# Reading a minibinder interface on a MarR family regulator

The surface covered by our binder is built from helices of the target, a MarR family transcriptional regulator from Bradyrhizobium. It combines an alanine-rich hydrophobic patch with a border of charged residues, mostly lysine and arginine. The binder is a 64-residue miniprotein that lays two helices against it.

Target: MSKSASAGAQRDAAKQESEIGLGELENHLGYFLRRLQHWVFRDANAALAAVDLDVILYSILETIAANPGTTQIAVAGALGIERARMVALLDGLQDAGLIVRARSEQDRRAHALGLTPRGRIILKKANALVAAHEKRVARRLGVDNYRRALAALSQFETG

Starting binder: SDDEDAEDREERERVIAAFLREFDELAARHPGDEALLDRFLDEFAASMRAGGDADEFFERFFSQ

Co-folded model of the target and the binder:
Amino acid sequence: MSKSASAGAQRDAAKQESEIGLGELENHLGYFLRRLQHWVFRDANAALAAVDLDVILYSILETIAANPGTTQIAVAGALGIERARMVALLDGLQDAGLIVRARSEQDRRAHALGLTPRGRIILKKANALVAAHEKRVARRLGVDNYRRALAALSQFETG
Amino acid sequence: SDDEDAEDREERERVIAAFLREFDELAARHPGDEALLDRFLDEFAASMRAGGDADEFFERFFSQ
């Protein structure tokens, strides 16, 4: 076989090997949701890394910003994060100078969470990076498909 | 495909780097002007949510 034919055959074989048939999975919404979630989180985490965050830390900061005076128990519950892990994450955010813990006026044994001025600007940068990330998701899906998927998925309630 | 992922990755990294560079330069030229920095961040986010191009945003923002 000529090198030209051999190179084409190698490229075709590599494509064929990477295109594994999915069988019945092609009919399962959950399979595609998991694949999309993997891509979305990889892209979001790559973008957030530029400000030393990831999706989880960003979610914590955004939740604190949206709920002034909230507590770590409330944030952990809202985000589904186990309490010991939440303590460690909040310690890291406080050590980075992004949050403060103050004694709650309603419960003096609980700490109210707030953003520092540095935390506020970092969150604004992160929100801008996330907006660009969402534009990349829309480009990958097609803008109309993105809108339909967002509309449909946002109606789902986990309870 | 892997080729599309690589091109997407390079464009993402380019846009992130440009955004942070423009923010840092704006902050350096206008020390202490928190309202200007907030406006840059808020308008960039709004432009991206509207599907706008990052480079066109920078050109418009700094042409004022």

All structures and binding outcomes here come from prediction, and none has been measured. Each mutant is made from, and compared with, the best design so far, which we call the incumbent. Mutations always refer to the binder.

## F19W

Phe19, on the binder's first helix, rests against the target's Ala128 and Leu129. Replacing it with tryptophan is predicted to diminish binding sharply.

Trp19 keeps those partners and also reaches the target's Lys125, so lost contacts do not explain the result. The larger ring may simply be hard to accommodate between closely packed helices. The starting design remains the incumbent.

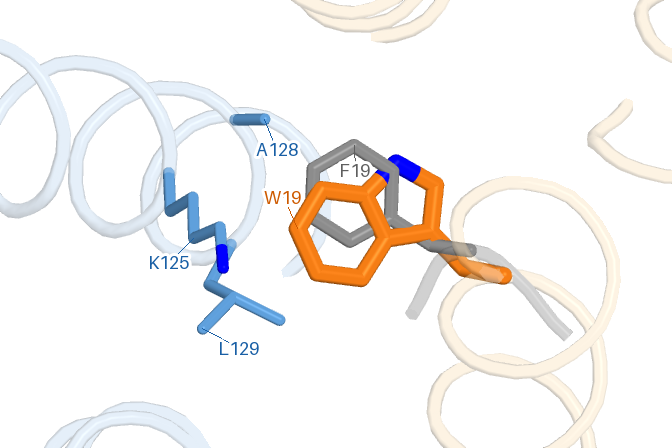
F19W beside the target's Lys125, Ala128 and Leu129, with the old side chain gray, the new one orange and target residues blue, as in every close-up. Here and below, any dashes link polar atoms that lie close in one sampled model; a bond that most other predictions lack is treated as absent in the text.

## R12E and L41W

Arg12, on the first helix, forms a salt bridge with the target's Asp43 and lies against Ala46 and Arg136. Leu41, on the second, touches the target's Ile121, Lys124 and Lys125. With glutamate at 12 and tryptophan at 41, the modelled interaction gets much weaker.

No reliable bound arrangement emerges. Glutamate could be repelled by Asp43, and tryptophan could crowd the leucine's site, but the pair cannot tell us which matters.

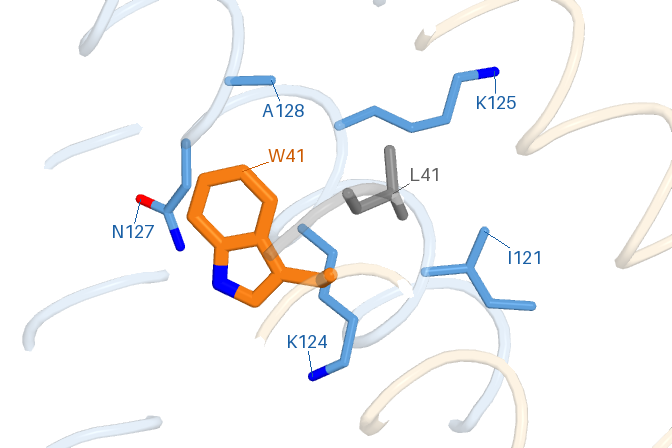
L41W with the target's Ile121, Lys124, Lys125, Asn127 and Ala128.

## D38W

Asp38, on the binder's second helix, sits against the target's Lys124. The tryptophan mutant is expected to be a far weaker binder.

The model cannot place it with confidence. This single mutation exchanges a small, negative side chain for a large, neutral one beside a lysine, so lost attraction and added bulk are both plausible causes.

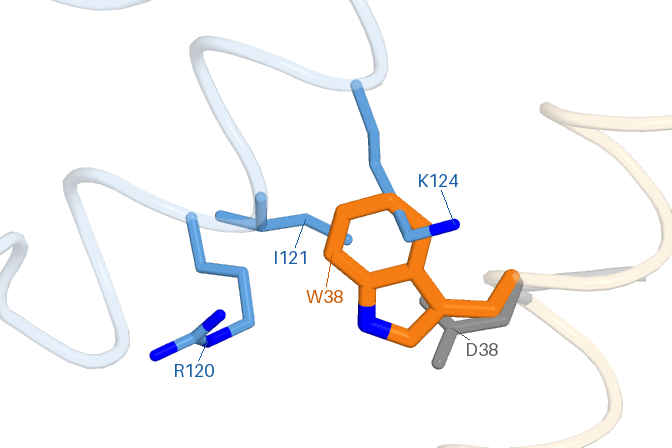
D38W, overlaid on the earlier design's pose, near the target's Arg120, Ile121 and Lys124.

## D5L and D42M

Asp5, early in the first helix, has no consistent target partner, while Asp42, on the second, forms a salt bridge with the target's Lys124. Changing them to leucine and methionine is predicted to be strongly deleterious.

The binder's position becomes uncertain. Methionine cannot make the salt bridge, which is the obvious suspect, although both mutations remove negative charge from a binder facing a basic surface.

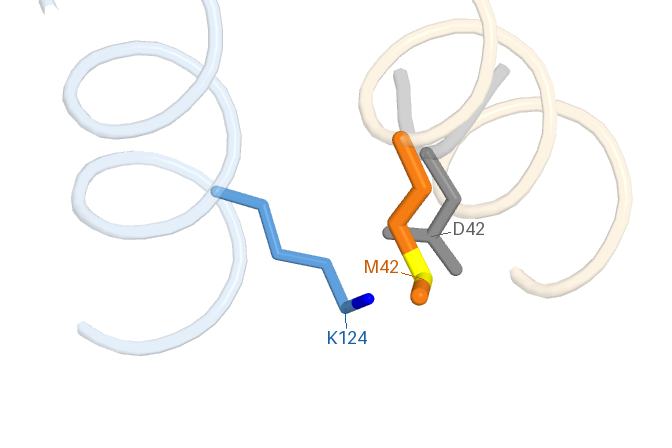
D42M and the target's Lys124, with the mutant placed on the earlier design's pose.

## L20F and F23L

These mutations swap two side chains on the first helix. Leu20 only grazes the target's Ala50 and Val51, and Phe23 leans on its Lys125. The swap is predicted to diminish binding greatly.

There is no dependable pose to inspect. The binder's composition is unchanged, which suggests that where the ring and the branched chain sit matters more than overall hydrophobicity.

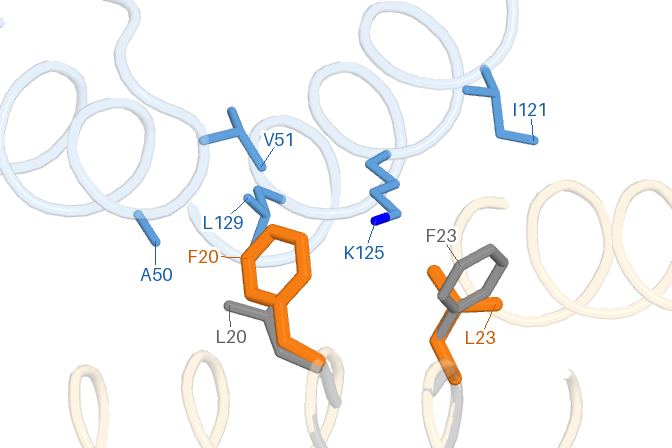
L20F and F23L, superimposed on the earlier design's pose, with the target's Ala50, Val51, Ile121, Lys125 and Leu129.

## I16Q

Ile16, on the first helix, contacts the target's Ala47 and Leu129. With glutamine in its place, the modelled interaction gets far weaker.

The mutant finds no convincing docking position. Glutamine's amide needs hydrogen-bond partners, which alanine and leucine side chains cannot supply, so burying it here is probably costly.

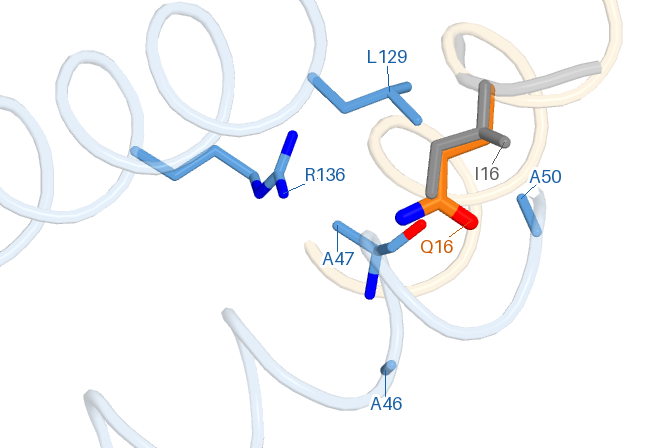
I16Q, laid onto the earlier design's pose, among the target's Ala46, Ala47, Ala50, Leu129 and Arg136.

## L41M and D42E

Leu41 lies against the target's Ile121, Lys124 and Lys125, and its neighbor Asp42 pairs with Lys124. Methionine and glutamate preserve their hydrophobicity and charge, respectively. The mutant is expected to be a much weaker binder.

Its placement is unresolved, so contacts offer no explanation. Both replacements are longer and more flexible, and one or both positions may require a particular shape as well as the appropriate chemistry.

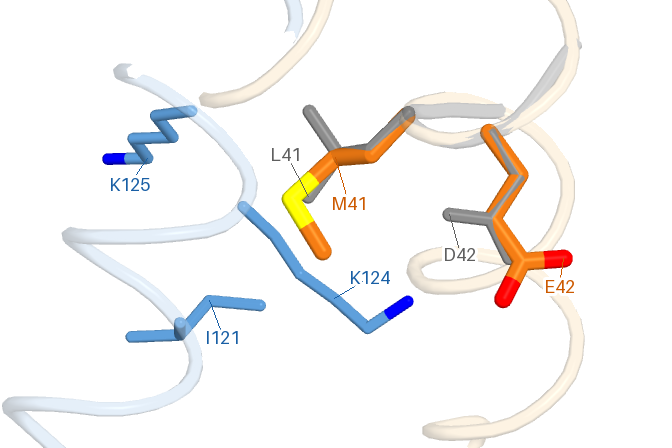
L41M and D42E, shown on the earlier design's pose, with the target's Ile121, Lys124 and Lys125.

## R12L and L41E

Here leucine replaces Arg12, the partner of the target's Asp43, and glutamate replaces Leu41, which touches the target's Ile121, Lys124 and Lys125. The combination is predicted to be highly deleterious.

The binder shifts. Leu12 meets the target's Ala132 and Arg136, and Glu41 touches only Lys124. Elsewhere, the binder's Phe19 loses Leu129, its Ala45 loses Ala128, and its Asp42 no longer bridges to Lys124. Glutamate might seem suited to nearby lysines, but a leucine there probably packs against their hydrocarbon stems. Either mutation could drive the shift.

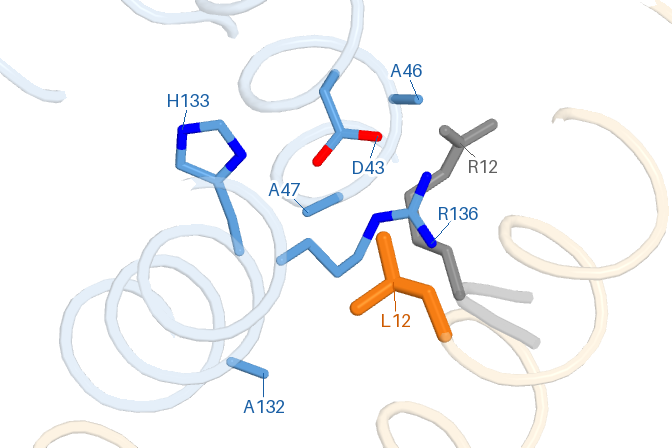
R12L with the target's Asp43, Ala46, Ala47, Ala132, His133 and Arg136.

## L20T and D38Y

Leu20, lightly touching the target's Ala50 and Val51, becomes threonine, and Asp38, against the target's Lys124, becomes tyrosine. Predicted binding is greatly diminished.

No trustworthy pose results. Tyrosine repeats the exchange of acid for aromatic seen in D38W, while threonine is shorter and more polar than leucine and less favorable in a helix. Both may contribute.

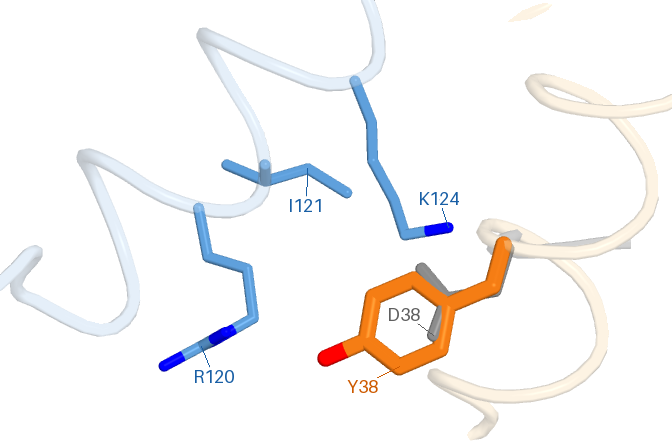
D38Y, overlaid on the earlier design's pose, beside the target's Arg120, Ile121 and Lys124.

## R12S and F19L

Arg12 contacts the target's Asp43, Ala46 and Arg136, and Phe19 contacts its Ala128 and Leu129. Shortening them to serine and leucine is predicted to boost binding.

Ser12 keeps only Arg136, giving up the salt bridge, and the binder's Ala45 loses Ala128. Leu19 retains both of phenylalanine's partners. The contacts alone do not explain the gain. A smaller residue at 19 may let the helix settle more comfortably, which would fit the tryptophan result, but neither mutation is isolated here. Both are carried into the new incumbent.

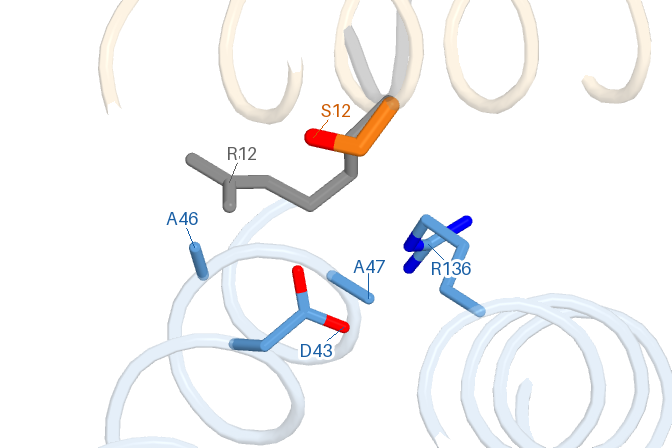
R12S near the target's Asp43, Ala46, Ala47 and Arg136.

## I16A and R49L

Ile16 sits against the target's Ala47 and Leu129, while Arg49, on the second helix, just brushes the target's Ala131. With alanine at 16 and leucine at 49, the modelled interaction gets stronger.

Ala16 makes only faint contact with Ala50 and Leu129, whereas Leu49 packs against Ala131 and Glu134. Along the first helix, the binder's Glu11 gains a salt bridge to the target's Arg139, Ser12 a hydrogen bond to Arg136, and Leu20 a contact with Lys125.

Alanine may allow a closer approach without burying a polar group as glutamine would, and leucine may extend the hydrophobic contact. We cannot divide the credit. This mutant becomes the incumbent.

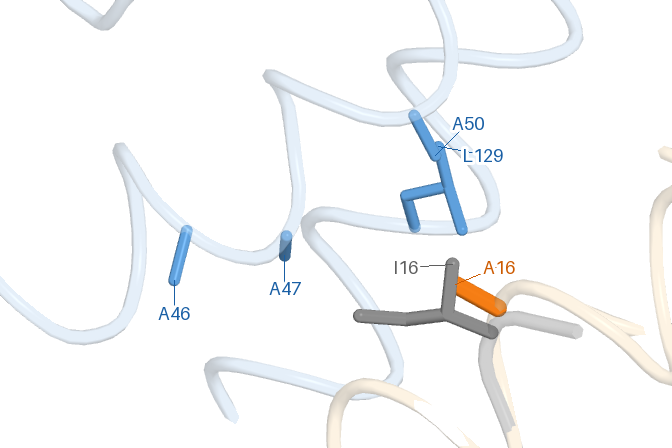
I16A with the target's Ala46, Ala47, Ala50 and Leu129.

## L20W

In the incumbent, Leu20 lies against the target's Ala50 and Lys125. Tryptophan here is expected to make a far weaker binder.

The model no longer settles on a pose. The space between these two target helices is probably too narrow for an indole ring.

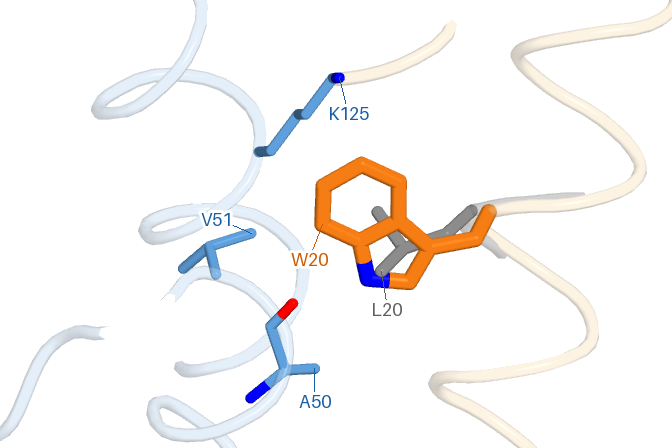
L20W, placed on the earlier design's pose, with the target's Ala50, Val51 and Lys125.

## L20R and D38G

Arginine replaces Leu20 beside the target's Ala50 and Lys125. Glycine replaces Asp38, which in the incumbent forms a salt bridge with the target's Arg120 and touches Lys124. Together they are predicted to be severely deleterious.

The docking is again uncertain. Arginine would bring positive charge close to a lysine, while glycine removes an acid and tends to destabilize helices. Either could be enough.

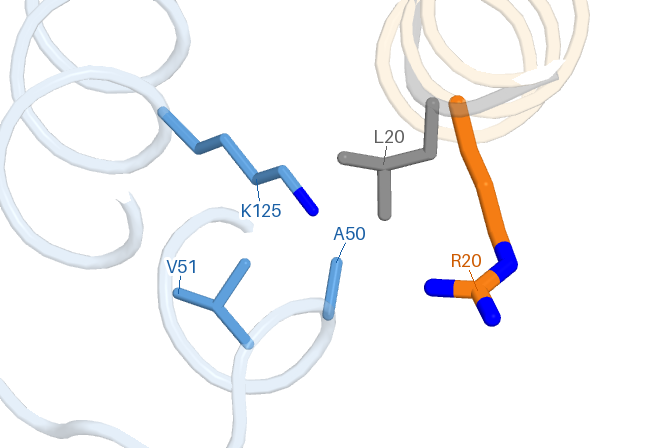
L20R, superimposed on the earlier design's pose, near the target's Ala50, Val51 and Lys125.

## S12R

Ser12 touches and hydrogen-bonds to the target's Arg136. Returning it to arginine is predicted to be beneficial.

Arg12 restores the salt bridge with the target's Asp43 and lies along Ala46, Ala47 and Arg136. A close approach of like charges, between the binder's Arg9 and the target's Arg42, also disappears. Arginine seems to suit this site by covering the alanines with its stem and reaching the acid with its tip.

The earlier gain from R12S and F19L may therefore have come from Leu19, although the binder has changed since then. The Arg12 mutant is the new incumbent.

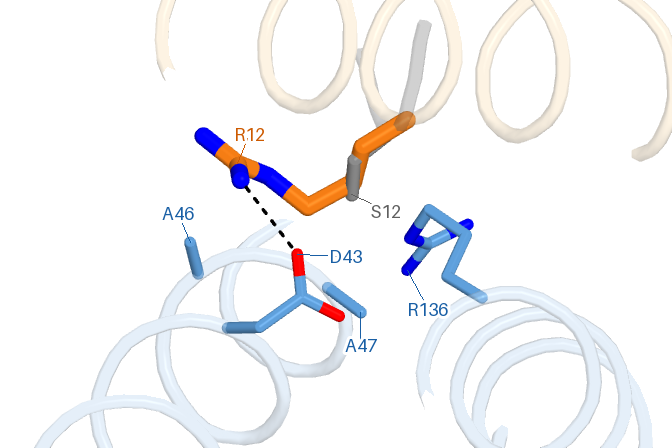
S12R with the target's Asp43, Ala46, Ala47 and Arg136.

## L20F

Leu20, against the target's Ala50 and Lys125, now becomes phenylalanine with no accompanying mutation. The modelled interaction gets much weaker.

Phe20 touches the target's Val51, Lys125 and Leu129, but the binder's Leu19 loses both Ala128 and Leu129. The ring appears to make its own contacts at its neighbor's expense, so we must judge a mutation across the whole interface.

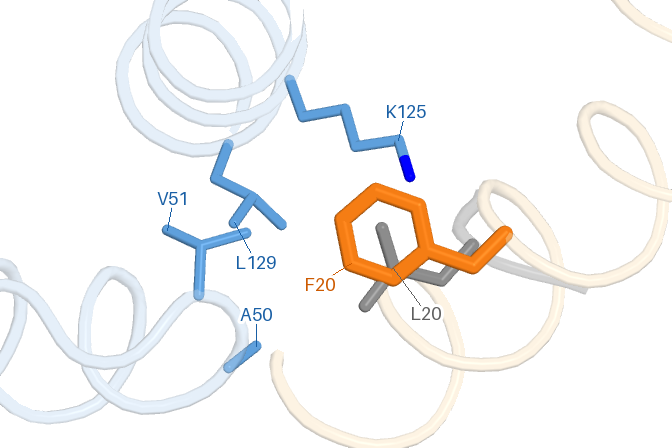
L20F among the target's Ala50, Val51, Lys125 and Leu129.

## L41F and G51R

Leu41 rests on the target's Lys124 and Lys125, and Gly51, in a binder loop, scarcely meets the target's Lys135. Introducing phenylalanine and arginine, respectively, is predicted to diminish binding substantially.

Phe41 keeps both lysines. Arg51 reaches the target's Val143 but comes close to the like charge of Arg147. Meanwhile the binder's Leu20 loses Ala50 and its Phe23 loses Ile121. Repulsion, lost loop flexibility or extra bulk at 41 could each be responsible.

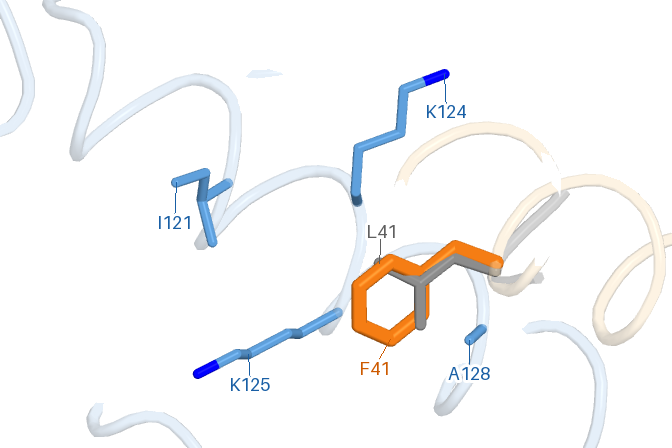
L41F with the target's Ile121, Lys124, Lys125 and Ala128.

## E11K and R12A

Glu11 touches the target's Arg136 and pairs with Arg139, while Arg12 pairs with the target's Asp43 and lies along Ala46, Ala47 and Arg136. With lysine at 11 and alanine at 12, the mutant is expected to be a weaker binder.

Lys11 has no steady partner, and Ala12 keeps only Arg136. The binder's Asp8 also loses the target's Trp39 and its salt bridge to Arg139. Leu20 gains a contact with the target's Val51, but that seems too little to offset the disrupted charge pairing.

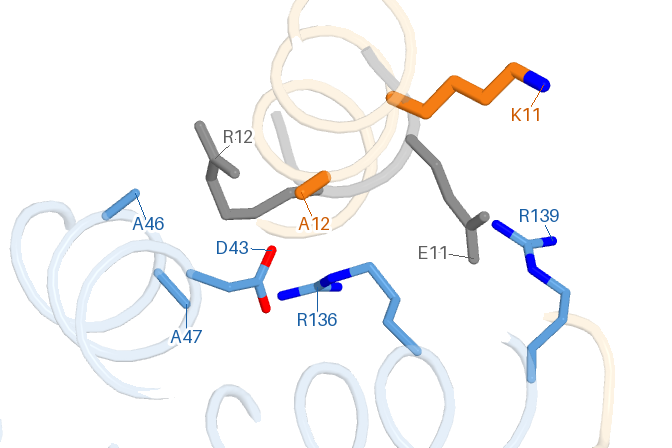
E11K and R12A near the target's Asp43, Ala46, Ala47, Arg136 and Arg139.

## F44M

Phe44, on the second helix, lies over the target's Ala128. Methionine here is predicted to be strongly deleterious.

Met44 only skims Ala128 and Leu129. The binder's Ala45 picks up Ala128, but its Asp38 loses the salt bridge to Arg120. The rigid ring probably covers the alanine, and perhaps supports the binder's own core, better than a flexible chain can. The incumbent stands.

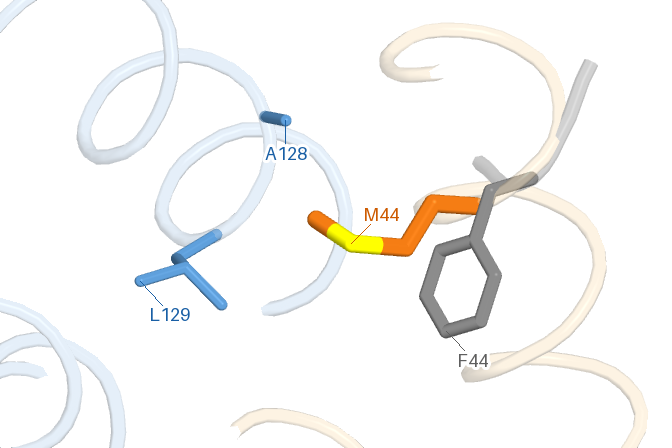
F44M beside the target's Ala128 and Leu129, with the old binder laid onto the new pose.

## The final design

The best design overall is the S12R mutant, which differs from the start by I16A, F19L and R49L. It has a confidently modelled interface and is expected to be a much stronger binder than the starting design.

Final binder: SDDEDAEDREERERVAAALLREFDELAARHPGDEALLDRFLDEFAASMLAGGDADEFFERFFSQ

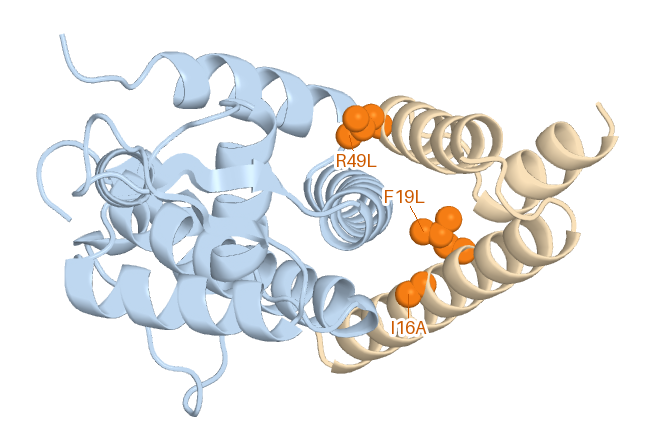
The whole final complex, with the target pale blue, the binder pale orange and the side chains that differ from the start shown as orange spheres.

## What this target wants from a binder

The predictions favor a closely fitted hydrophobic center. The binder's Leu19 and Phe44 cover the target's Ala128, with Leu19 also touching Leu129. Leu20, Phe23 and Leu41 gather around the target's Lys125, and Met48 and Leu49 extend the patch over its Ala131. Position 16 does well with a small nonpolar residue, though Ala16 and Leu49 are tested only together.

Around this center, the predictions favor complementary charges. The binder's Asp5, Asp8 and Glu11 face the target's Arg139 and Arg140, and its Glu34, Asp38 and Asp42 face Arg120 and Lys124. Arginine is preferred to serine at 12, where it reaches the target's Asp43. In the loop, the backbone of Gly52 hydrogen-bonds to the target's Lys135.

The clearest things to avoid, each predicted to be costly on its own, are tryptophan at 19 or 38, large aromatics at 20, glutamine at 16 and methionine at 44. Paired mutations also argue, less directly, against replacing Leu41 or Asp42 and against placing positive charge beside the target's arginines.